# Substitutions in a minibinder against a bacterial monooxygenase

The target was a bacterial antibiotic biosynthesis monooxygenase.

Target sequence: MPFVTSLAGKQEILASGSQGKTLIARIWRGCTRAAHADEYLRYSYEHGVMPIERKPGNLGVQLFRKIVGDVAEFTVISYWPSMEAMAAMHSDRGDVRRVWPLEKDPDYLLEMPEFVEIAEVHVNDWLLPTA

Starting binder sequence: SEEEKEKLLKEFLEKYEEAKKLYEKFVKKGLISEEEAEELRRAAKKLTRAFAKYQQMGFNKEVMDAYYYLYEKIRDFLRSQQ

Predicted starting complex, target first:
């Protein structure tokens, strides 16, 4: 089997693999006090992100943190191959936009988020994922 | 188990009624103190925890709809006090 050893080859594979399909991003946002930023980062990773990564069909998850003064802003983006795949893993055929709070979210979050944003991903010009 | 799910539902309903009663009391009062607002925030946090625990046992649309209905009213009322 020939190896893909050039940047041009990797770019061609990525473009070819995603060309006919629009991906779905599910975007959650929440805020804590800055003093809780490290604790919530660990909690949200272990109880939010890791379970999402294990769901059938999930393409990956990004966890972002931005500290602005006394507030830590968190963003979690999960990626799915289609709306149907994303909806199937978020429980309900009804309103897939609803947020399901983690048990300890009330201890950290300044307000409970109610809805995620759902967006189409039309361009994803990343190289192959590192293992 | 079914017994654990029933227990968690009872706990949710208890926190729901507690939060609802406090909310209705404070709405009738109109303008509340910071101490009263904090009391209502604590009730909303307990409600949210009870909801989150129940949903770990499986999705229930009726419980979810009830939770968000009450939470949103509490949140909007508290925002009106700021």
């Amino acid at each position: 089997m020939p190896f893909v050893t050039s940047l041009a080859g990797k770019q061609e594979i990525l473009a070819s693999g995603s060309q006919g399909k629009t991906l779905i991003a599910r975007i959650w946002r929440g805020c804590t006090r800055a003093a809780h930023a490290d604790e919530y980062l660990r909690y949200s990773y272990e109880h939010g992100v890791m379970p999402i990564e294990r769901k059938p069909g999930n393409l990956g998850v990004q966890l972002f943190r931005k500290i602005v003064g006394d507030v830590a802003e968190f963003t979690v983006i999960s990626y799915w191959p289609s709306m149907e795949a994303m909806a199937a893993m978020h429980s309900d055929r009804g309103d897939v936009r609803r947020v399901w709070p983690l048990e300890k979210d009330p201890d950290y979050l300044l307000e409970m988020p109610e809805f995620v944003e759902i967006a189409e991903v039309h361009v994803n010009d990343w190289l192959l994922p590192t293992a | 188990s079914e017994e654990e799910k029933e227990k968690l539902l009872k706990e949710f309903l208890e926190k729901y009624e507690e939060a609802k009663k406090l909310y209705e009391k404070f709405v009738k009062k109109g303008l509340i103190s910071e101490e009263e607002a904090e009391e209502l925030r604590r009730a909303a946090k307990k409600l949210t925890r009870a909801f989150a625990k129940y949903q770990q046992m499986g999705f229930n649309k009726e419980v979810m709809d009830a939770y968000y209905y009450l939470y949103e009213k509490i949140r909007d009322f508290l925002r009106s006090q700021q």

All structures and binding outcomes described here were predicted by computer, and none was measured.

1. The first trial made the binder substitutions Phe59His + Met64Glu. Phe59, in a loop, had touched target Ser91, Asp92 and Trp100, while Met64, in helix 3, lay against target Arg98. The variant scored above the starting design and became the current lead. His59 kept the Asp92 and Trp100 contacts, and Glu64 stayed against Arg98, whose positive charge may have suited an acidic neighbor.

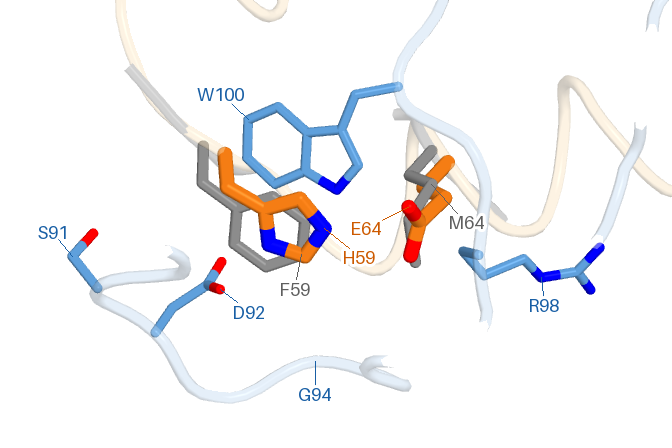
Phe59His + Met64Glu near target Asp92, Arg98 and Trp100, with old side chains gray, new ones orange and target residues blue. Each close-up shows one of several predicted models, with close polar atoms joined by dashes; the text counts only contacts that most of the models share.

2. Phe51Tyr + Glu72Pro altered helices 2 and 3. Phe51 had rested on target Pro101; Glu72 had formed a salt bridge with target Arg98 but sat close to the like-charged Glu114. The predicted effect was positive, and both substitutions were carried forward. Tyr51 still met Pro101, Pro72 touched Glu114, and binder Glu64 left Arg98. Relief of charge repulsion may have outweighed the lost bridge and proline's usual cost in a helix, although neither substitution was tested alone.

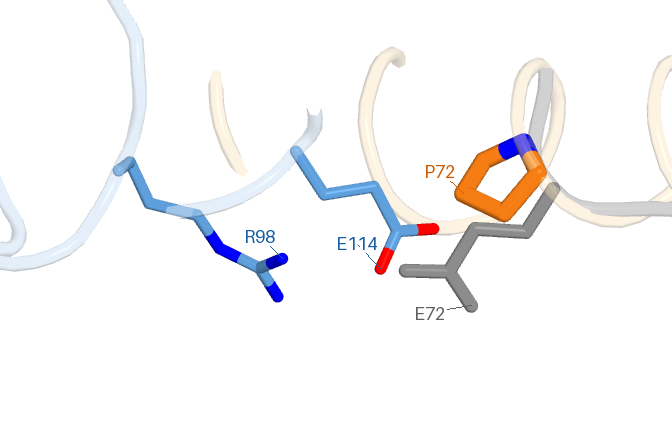
Glu72Pro beside target Arg98 and Glu114.

3. His59Phe + Tyr68His replaced a histidine touching target Asp92, Arg93 and Gly94, and a helix 3 tyrosine that contacted target Arg98 and Glu114 and hydrogen-bonded to the Val99 backbone. The variant ranked about level with the current lead, which was retained. Phe59 kept Arg93 and Gly94, while His68 hydrogen-bonded to Arg98, perhaps offsetting the lost backbone bond.

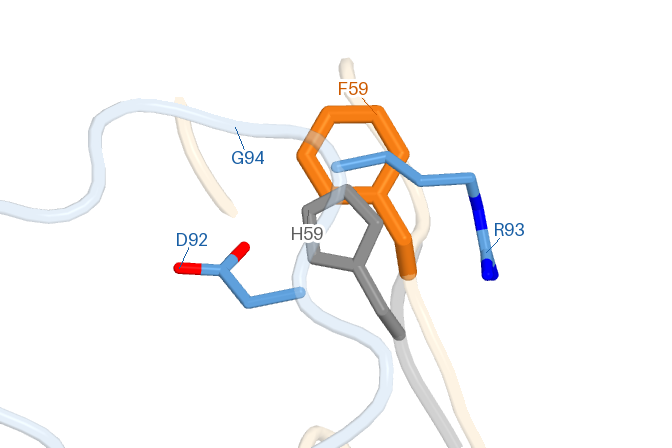
His59Phe beside target Asp92, Arg93 and Gly94.

4. His59Gln + Tyr71Ile changed the same loop residue along with Tyr71 of helix 3, which had lain against target Met112 and hydrogen-bonded to its backbone. The pair was computed to be strongly unfavorable and was dropped. Gln59 found a hydrogen bond to the target Asp92 backbone, but Ile71 made no lasting contact. Shorter and without a hydroxyl, isoleucine probably could not replace either of tyrosine's interactions.

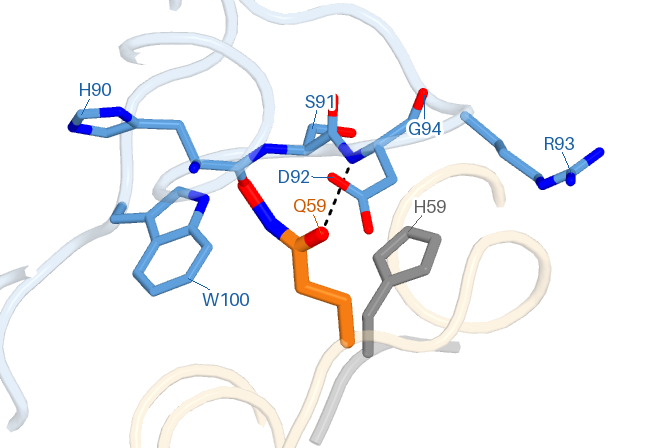
His59Gln near target Ser91, Asp92 and Trp100.

5. His59Phe + Glu64Phe removed the loop histidine beside target Arg93 and a glutamate that hydrogen-bonded to the target Asp95 backbone. This variant scored far below the current lead. Both new rings touched Arg93, and Phe64 also met Arg98, but the Asp95 bond was gone. Since Phe59 had been tolerated in trial 3, position 64 seemed the likelier cause.

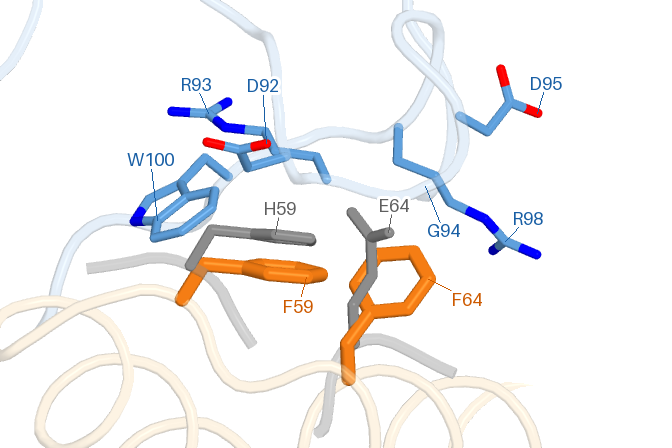
His59Phe + Glu64Phe near target Arg93, Asp95 and Arg98.

6. Tyr71Met + Arg79His exchanged two helix 3 residues, the tyrosine on target Met112 and an arginine salt-bridged to target Glu111. The design ranked lower than the current lead. Met71 had no stable hold on the target, and His79 offered Glu111 a hydrogen bond in place of the charge pair. Either loss could have contributed.

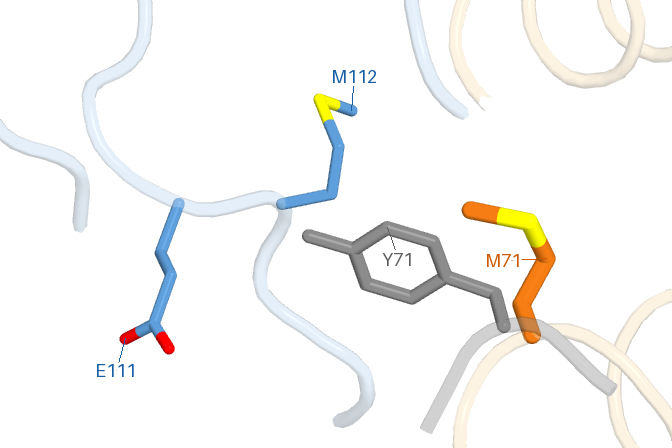
Tyr71Met beside target Glu111 and Met112.

7. Tyr67Thr + Tyr68Phe changed neighbors in helix 3. Tyr67 had only grazed target Met112, whereas Tyr68 bonded to the target Val99 backbone. The predicted effect was strongly negative, leaving the current lead in place. Thr67 still grazed Met112, and Phe68 touched Arg98, Met112 and Glu114 without the hydrogen bond. Binder Thr48 and Arg49 also lost contacts, suggesting a wider shift that could not be assigned to either substitution.

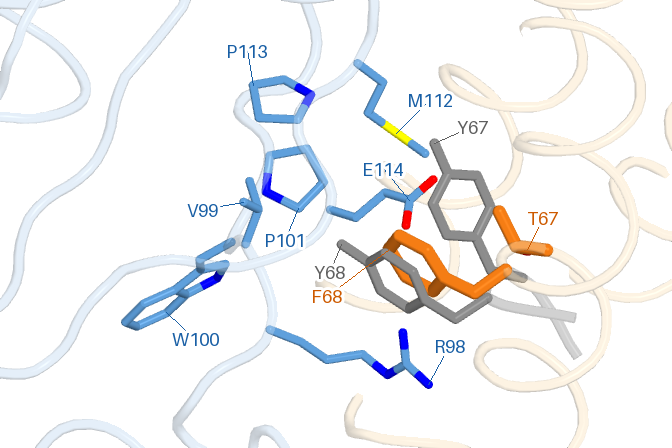
Tyr67Thr + Tyr68Phe near target Arg98, Val99, Met112 and Glu114.

8. Arg49Trp + Arg75Ser replaced two arginines. Arg49, in helix 2, had paired with target Asp107 and bonded to the Glu103 backbone; Arg75, in helix 3, had touched target Glu111 and paired with Glu114. The variant ranked far lower than the current lead and could not be placed reliably on the target. Removing two positive charges facing acidic residues was a plausible cause.

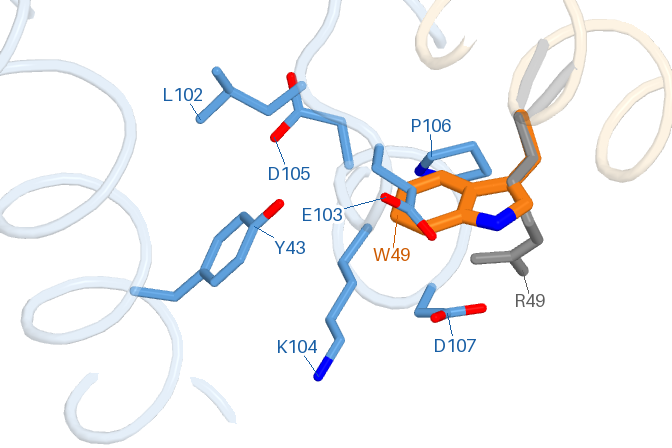
Arg49Trp, overlaid on the current lead's pose, near target Glu103, Pro106 and Asp107.

9. Arg49Lys + Gln56Asn shortened the partner of target Asp107 and a helix 2 glutamine that only brushed target Glu103. The predicted effect was roughly neutral, and the pair was not adopted. Lys49 preserved the Asp107 salt bridge and touched target Pro106, while binder Lys53 gained a bridge to Glu103. Positive charge at position 49 apparently mattered more than arginine's particular shape.

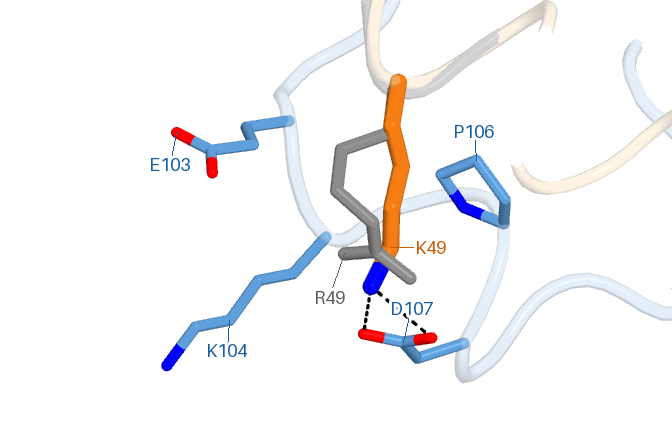
Arg49Lys near target Glu103, Pro106 and Asp107.

10. Glu64Lys + Arg75Glu reversed the charges of the residues engaging the target Asp95 backbone and Glu114, respectively. The result scored far below the current lead, and its bound arrangement was uncertain. Repulsion was a reasonable inference, since the earlier geometry would have put lysine near target Arg98 and glutamate beside Glu111 and Glu114.

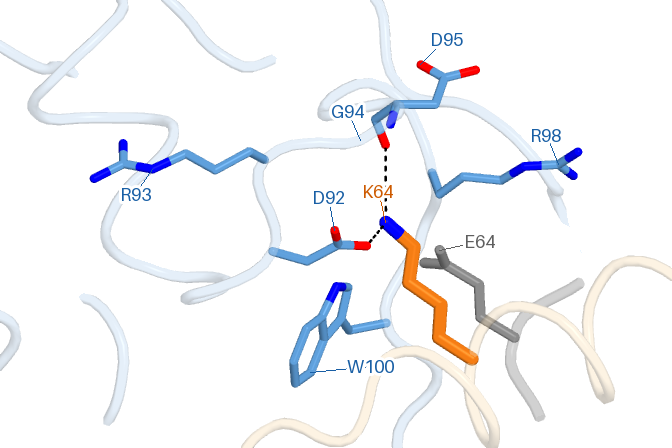
Glu64Lys near target Arg93, Asp95 and Arg98.

11. Lys53Arg + Tyr68Phe changed a helix 2 lysine touching target Glu103 and the tyrosine bonded to the target Val99 backbone. The combination was computed to be favorable and became the current lead. Arg53 formed a salt bridge with Glu103, Phe68 stayed against target Arg98 and Glu114, and binder Glu64 and Asp65 both gained bridges to Arg98. These charge pairs may have more than repaid the lost hydrogen bonds. Tyr68Phe had also appeared in trial 7, so that outcome probably involved Tyr67Thr, alone or in combination.

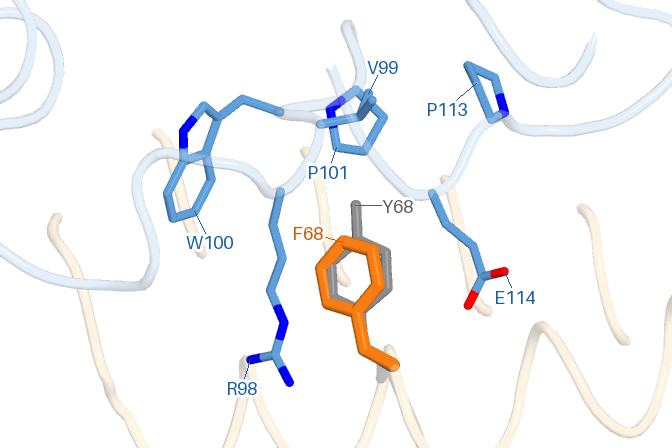
Tyr68Phe near target Arg98, Val99 and Glu114.

12. Arg53Glu + Glu64Leu replaced salt-bridge partners of target Glu103 and Arg98. The variant ranked far lower than the current lead, with no dependable model of the complex. Glu53 would probably have repelled Glu103, and leucine had no charge to offer Arg98.

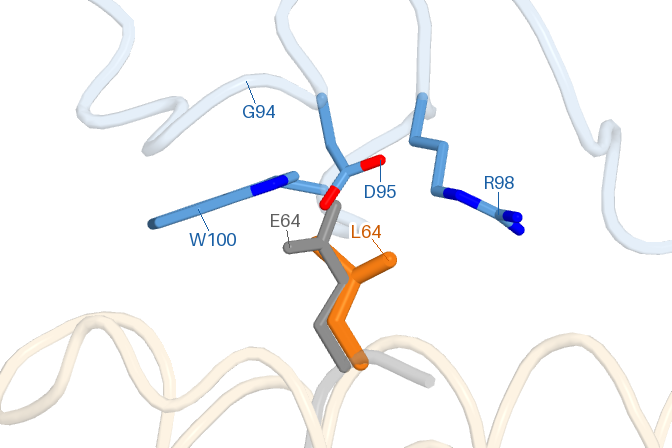
Glu64Leu near target Gly94, Asp95 and Arg98.

13. Arg49His + Pro72Asp exchanged the arginine paired with target Asp107 and the proline resting on target Glu114. The predicted effect was strongly negative, and neither was kept. His49 hydrogen-bonded to Asp107 and the Glu103 backbone but made no salt bridge. Asp72 paired with target Arg98 while returning negative charge to the vicinity of Glu114. The lost charge pair and renewed repulsion may both have counted.

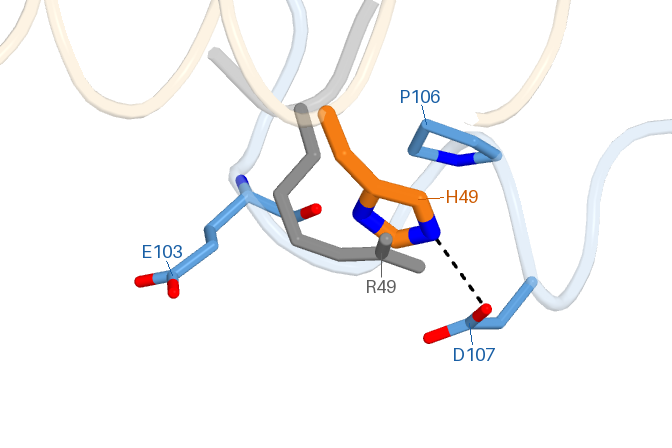
Arg49His near target Glu103, Pro106 and Asp107.

14. Tyr51Lys + Gln56Ala removed the ring on target Pro101 and the glutamine at the edge of target Glu103. The design scored about the same as the current lead, which stood. Lys51 merely skimmed target Trp100, and Ala56 had no persistent contact. New hydrogen bonds from binder Gln55 and His59 to the target backbone at Pro101 and Asp92 may have compensated.

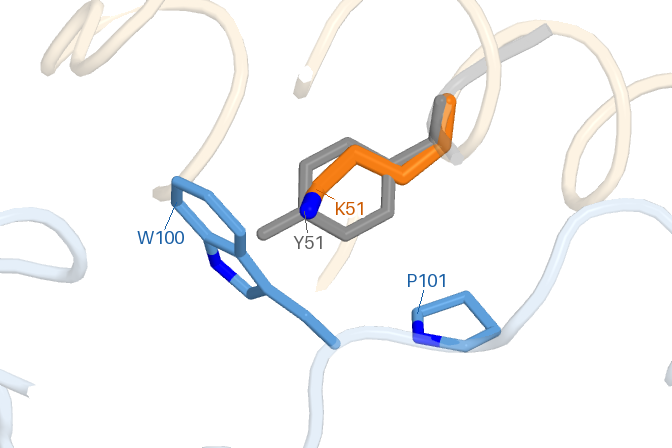
Tyr51Lys beside target Trp100 and Pro101.

15. Tyr71Pro + Arg75Tyr altered the residues holding target Met112 and Glu114. Against the current lead, this was computed to be highly unfavorable. Pro71 lost touch with the target, and Tyr75 lay against Glu111 and Met112 without the Glu114 salt bridge. A nearby ring apparently could not make up for those losses, and proline may also have distorted helix 3.

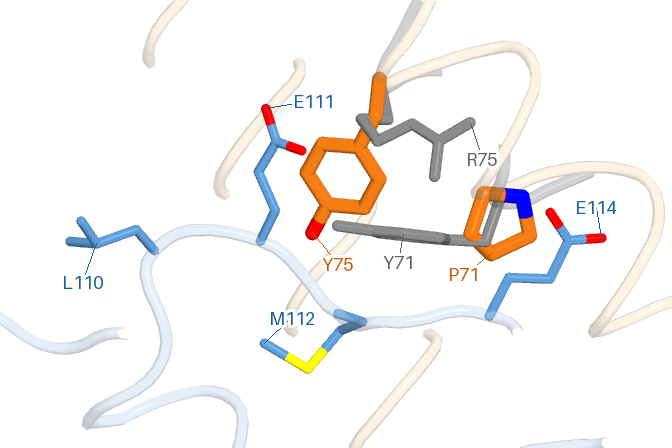
Tyr71Pro + Arg75Tyr near target Glu111, Met112 and Glu114.

16. His59Leu + Glu64Phe replaced the histidine on target Arg93 and the glutamate engaging target Gly94, Asp95 and Arg98. The pair scored far below the current lead. Leu59 touched Asp92 and Arg93, and Phe64 lay against Arg93, Gly94 and Arg98, but the Asp95 bond and the salt bridges to Arg98 disappeared. As in trial 5, nonpolar contact seemed a poor exchange on this charged loop.

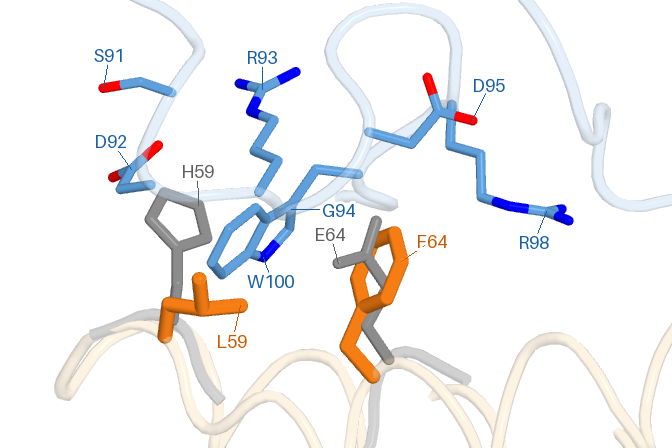
His59Leu + Glu64Phe near target Asp92, Arg93, Asp95 and Arg98.

17. Thr48Leu + Arg53Ala changed helix 2, where Thr48 had nestled among target Pro101, Pro106 and Met112 and Arg53 had paired with target Glu103. The variant ranked far lower than the current lead. Leu48 kept Pro106 and Met112 but lost Pro101, and Ala53 made no sustained contact. Extra bulk at position 48, the missing salt bridge, or both could have been responsible.

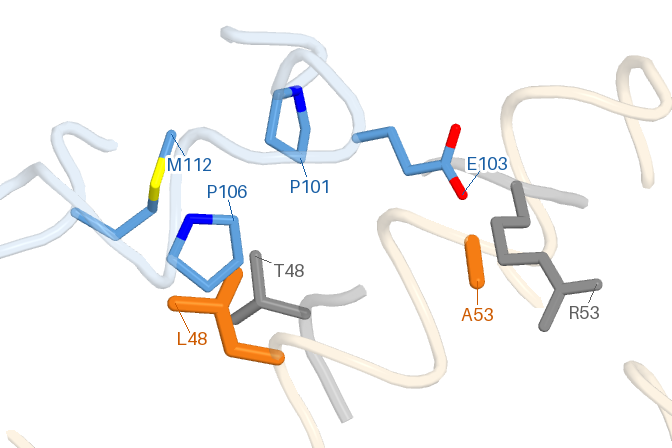
Thr48Leu + Arg53Ala near target Pro101, Glu103, Pro106 and Met112.

18. Glu64Ile + Arg79Lys replaced residues salt-bridged to target Arg98 and Glu111. Relative to the current lead, the predicted effect was strongly negative. Lys79 maintained its bridge, whereas Ile64 no longer engaged the target, which pointed to the loss of Glu64 as the likelier cause.

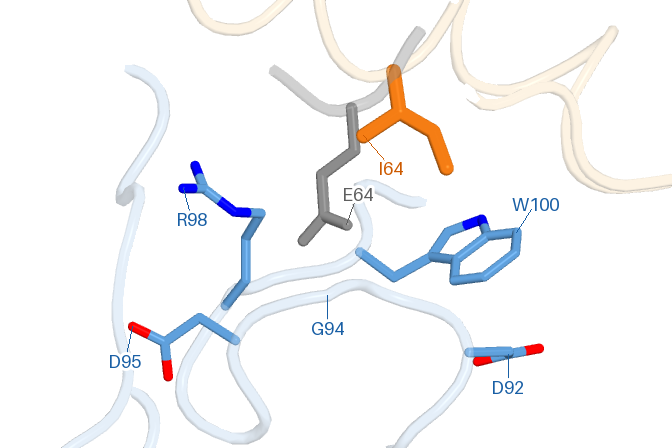
Glu64Ile near target Gly94, Asp95 and Arg98.

The best design came from trial 11 and carried Phe51Tyr + Lys53Arg + Phe59His + Met64Glu + Tyr68Phe + Glu72Pro. It ranked far higher than the starting binder in predicted binding, and its interface was modelled with confidence.

Final binder sequence: SEEEKEKLLKEFLEKYEEAKKLYEKFVKKGLISEEEAEELRRAAKKLTRAYARYQQMGHNKEVEDAYFYLYPKIRDFLRSQQ

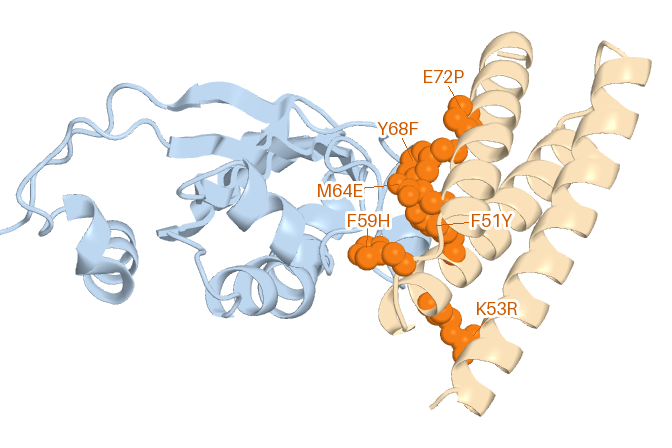
The final complex, with the target pale blue, the binder pale orange and the substituted side chains as orange spheres.

The predictions favored a binder that complemented the charges of the target's surface. Positive side chains at binder positions 49, 53, 75 and 79 paired with target Asp107, Glu103, Glu114 and Glu111, respectively, and lysine appeared acceptable at 49. Glutamate at 64 bonded to the target Asp95 backbone and, with binder Asp65, paired with target Arg98. Close packing came from a small threonine at 48 among target Pro101, Pro106 and Met112, an aromatic ring at 68 against Arg98, and a tyrosine at 71 that also bonded to the Met112 backbone. Binder positions 51, 56 and 59 appeared more tolerant.

The predictions disfavored designs with a hydrophobic or positive residue at 64, an acid at 72 beside target Glu114, a replacement for Tyr71, or a loss of positive charge facing the target's acidic residues. Because substitutions were always made in pairs, these preferences for single positions remained inferences.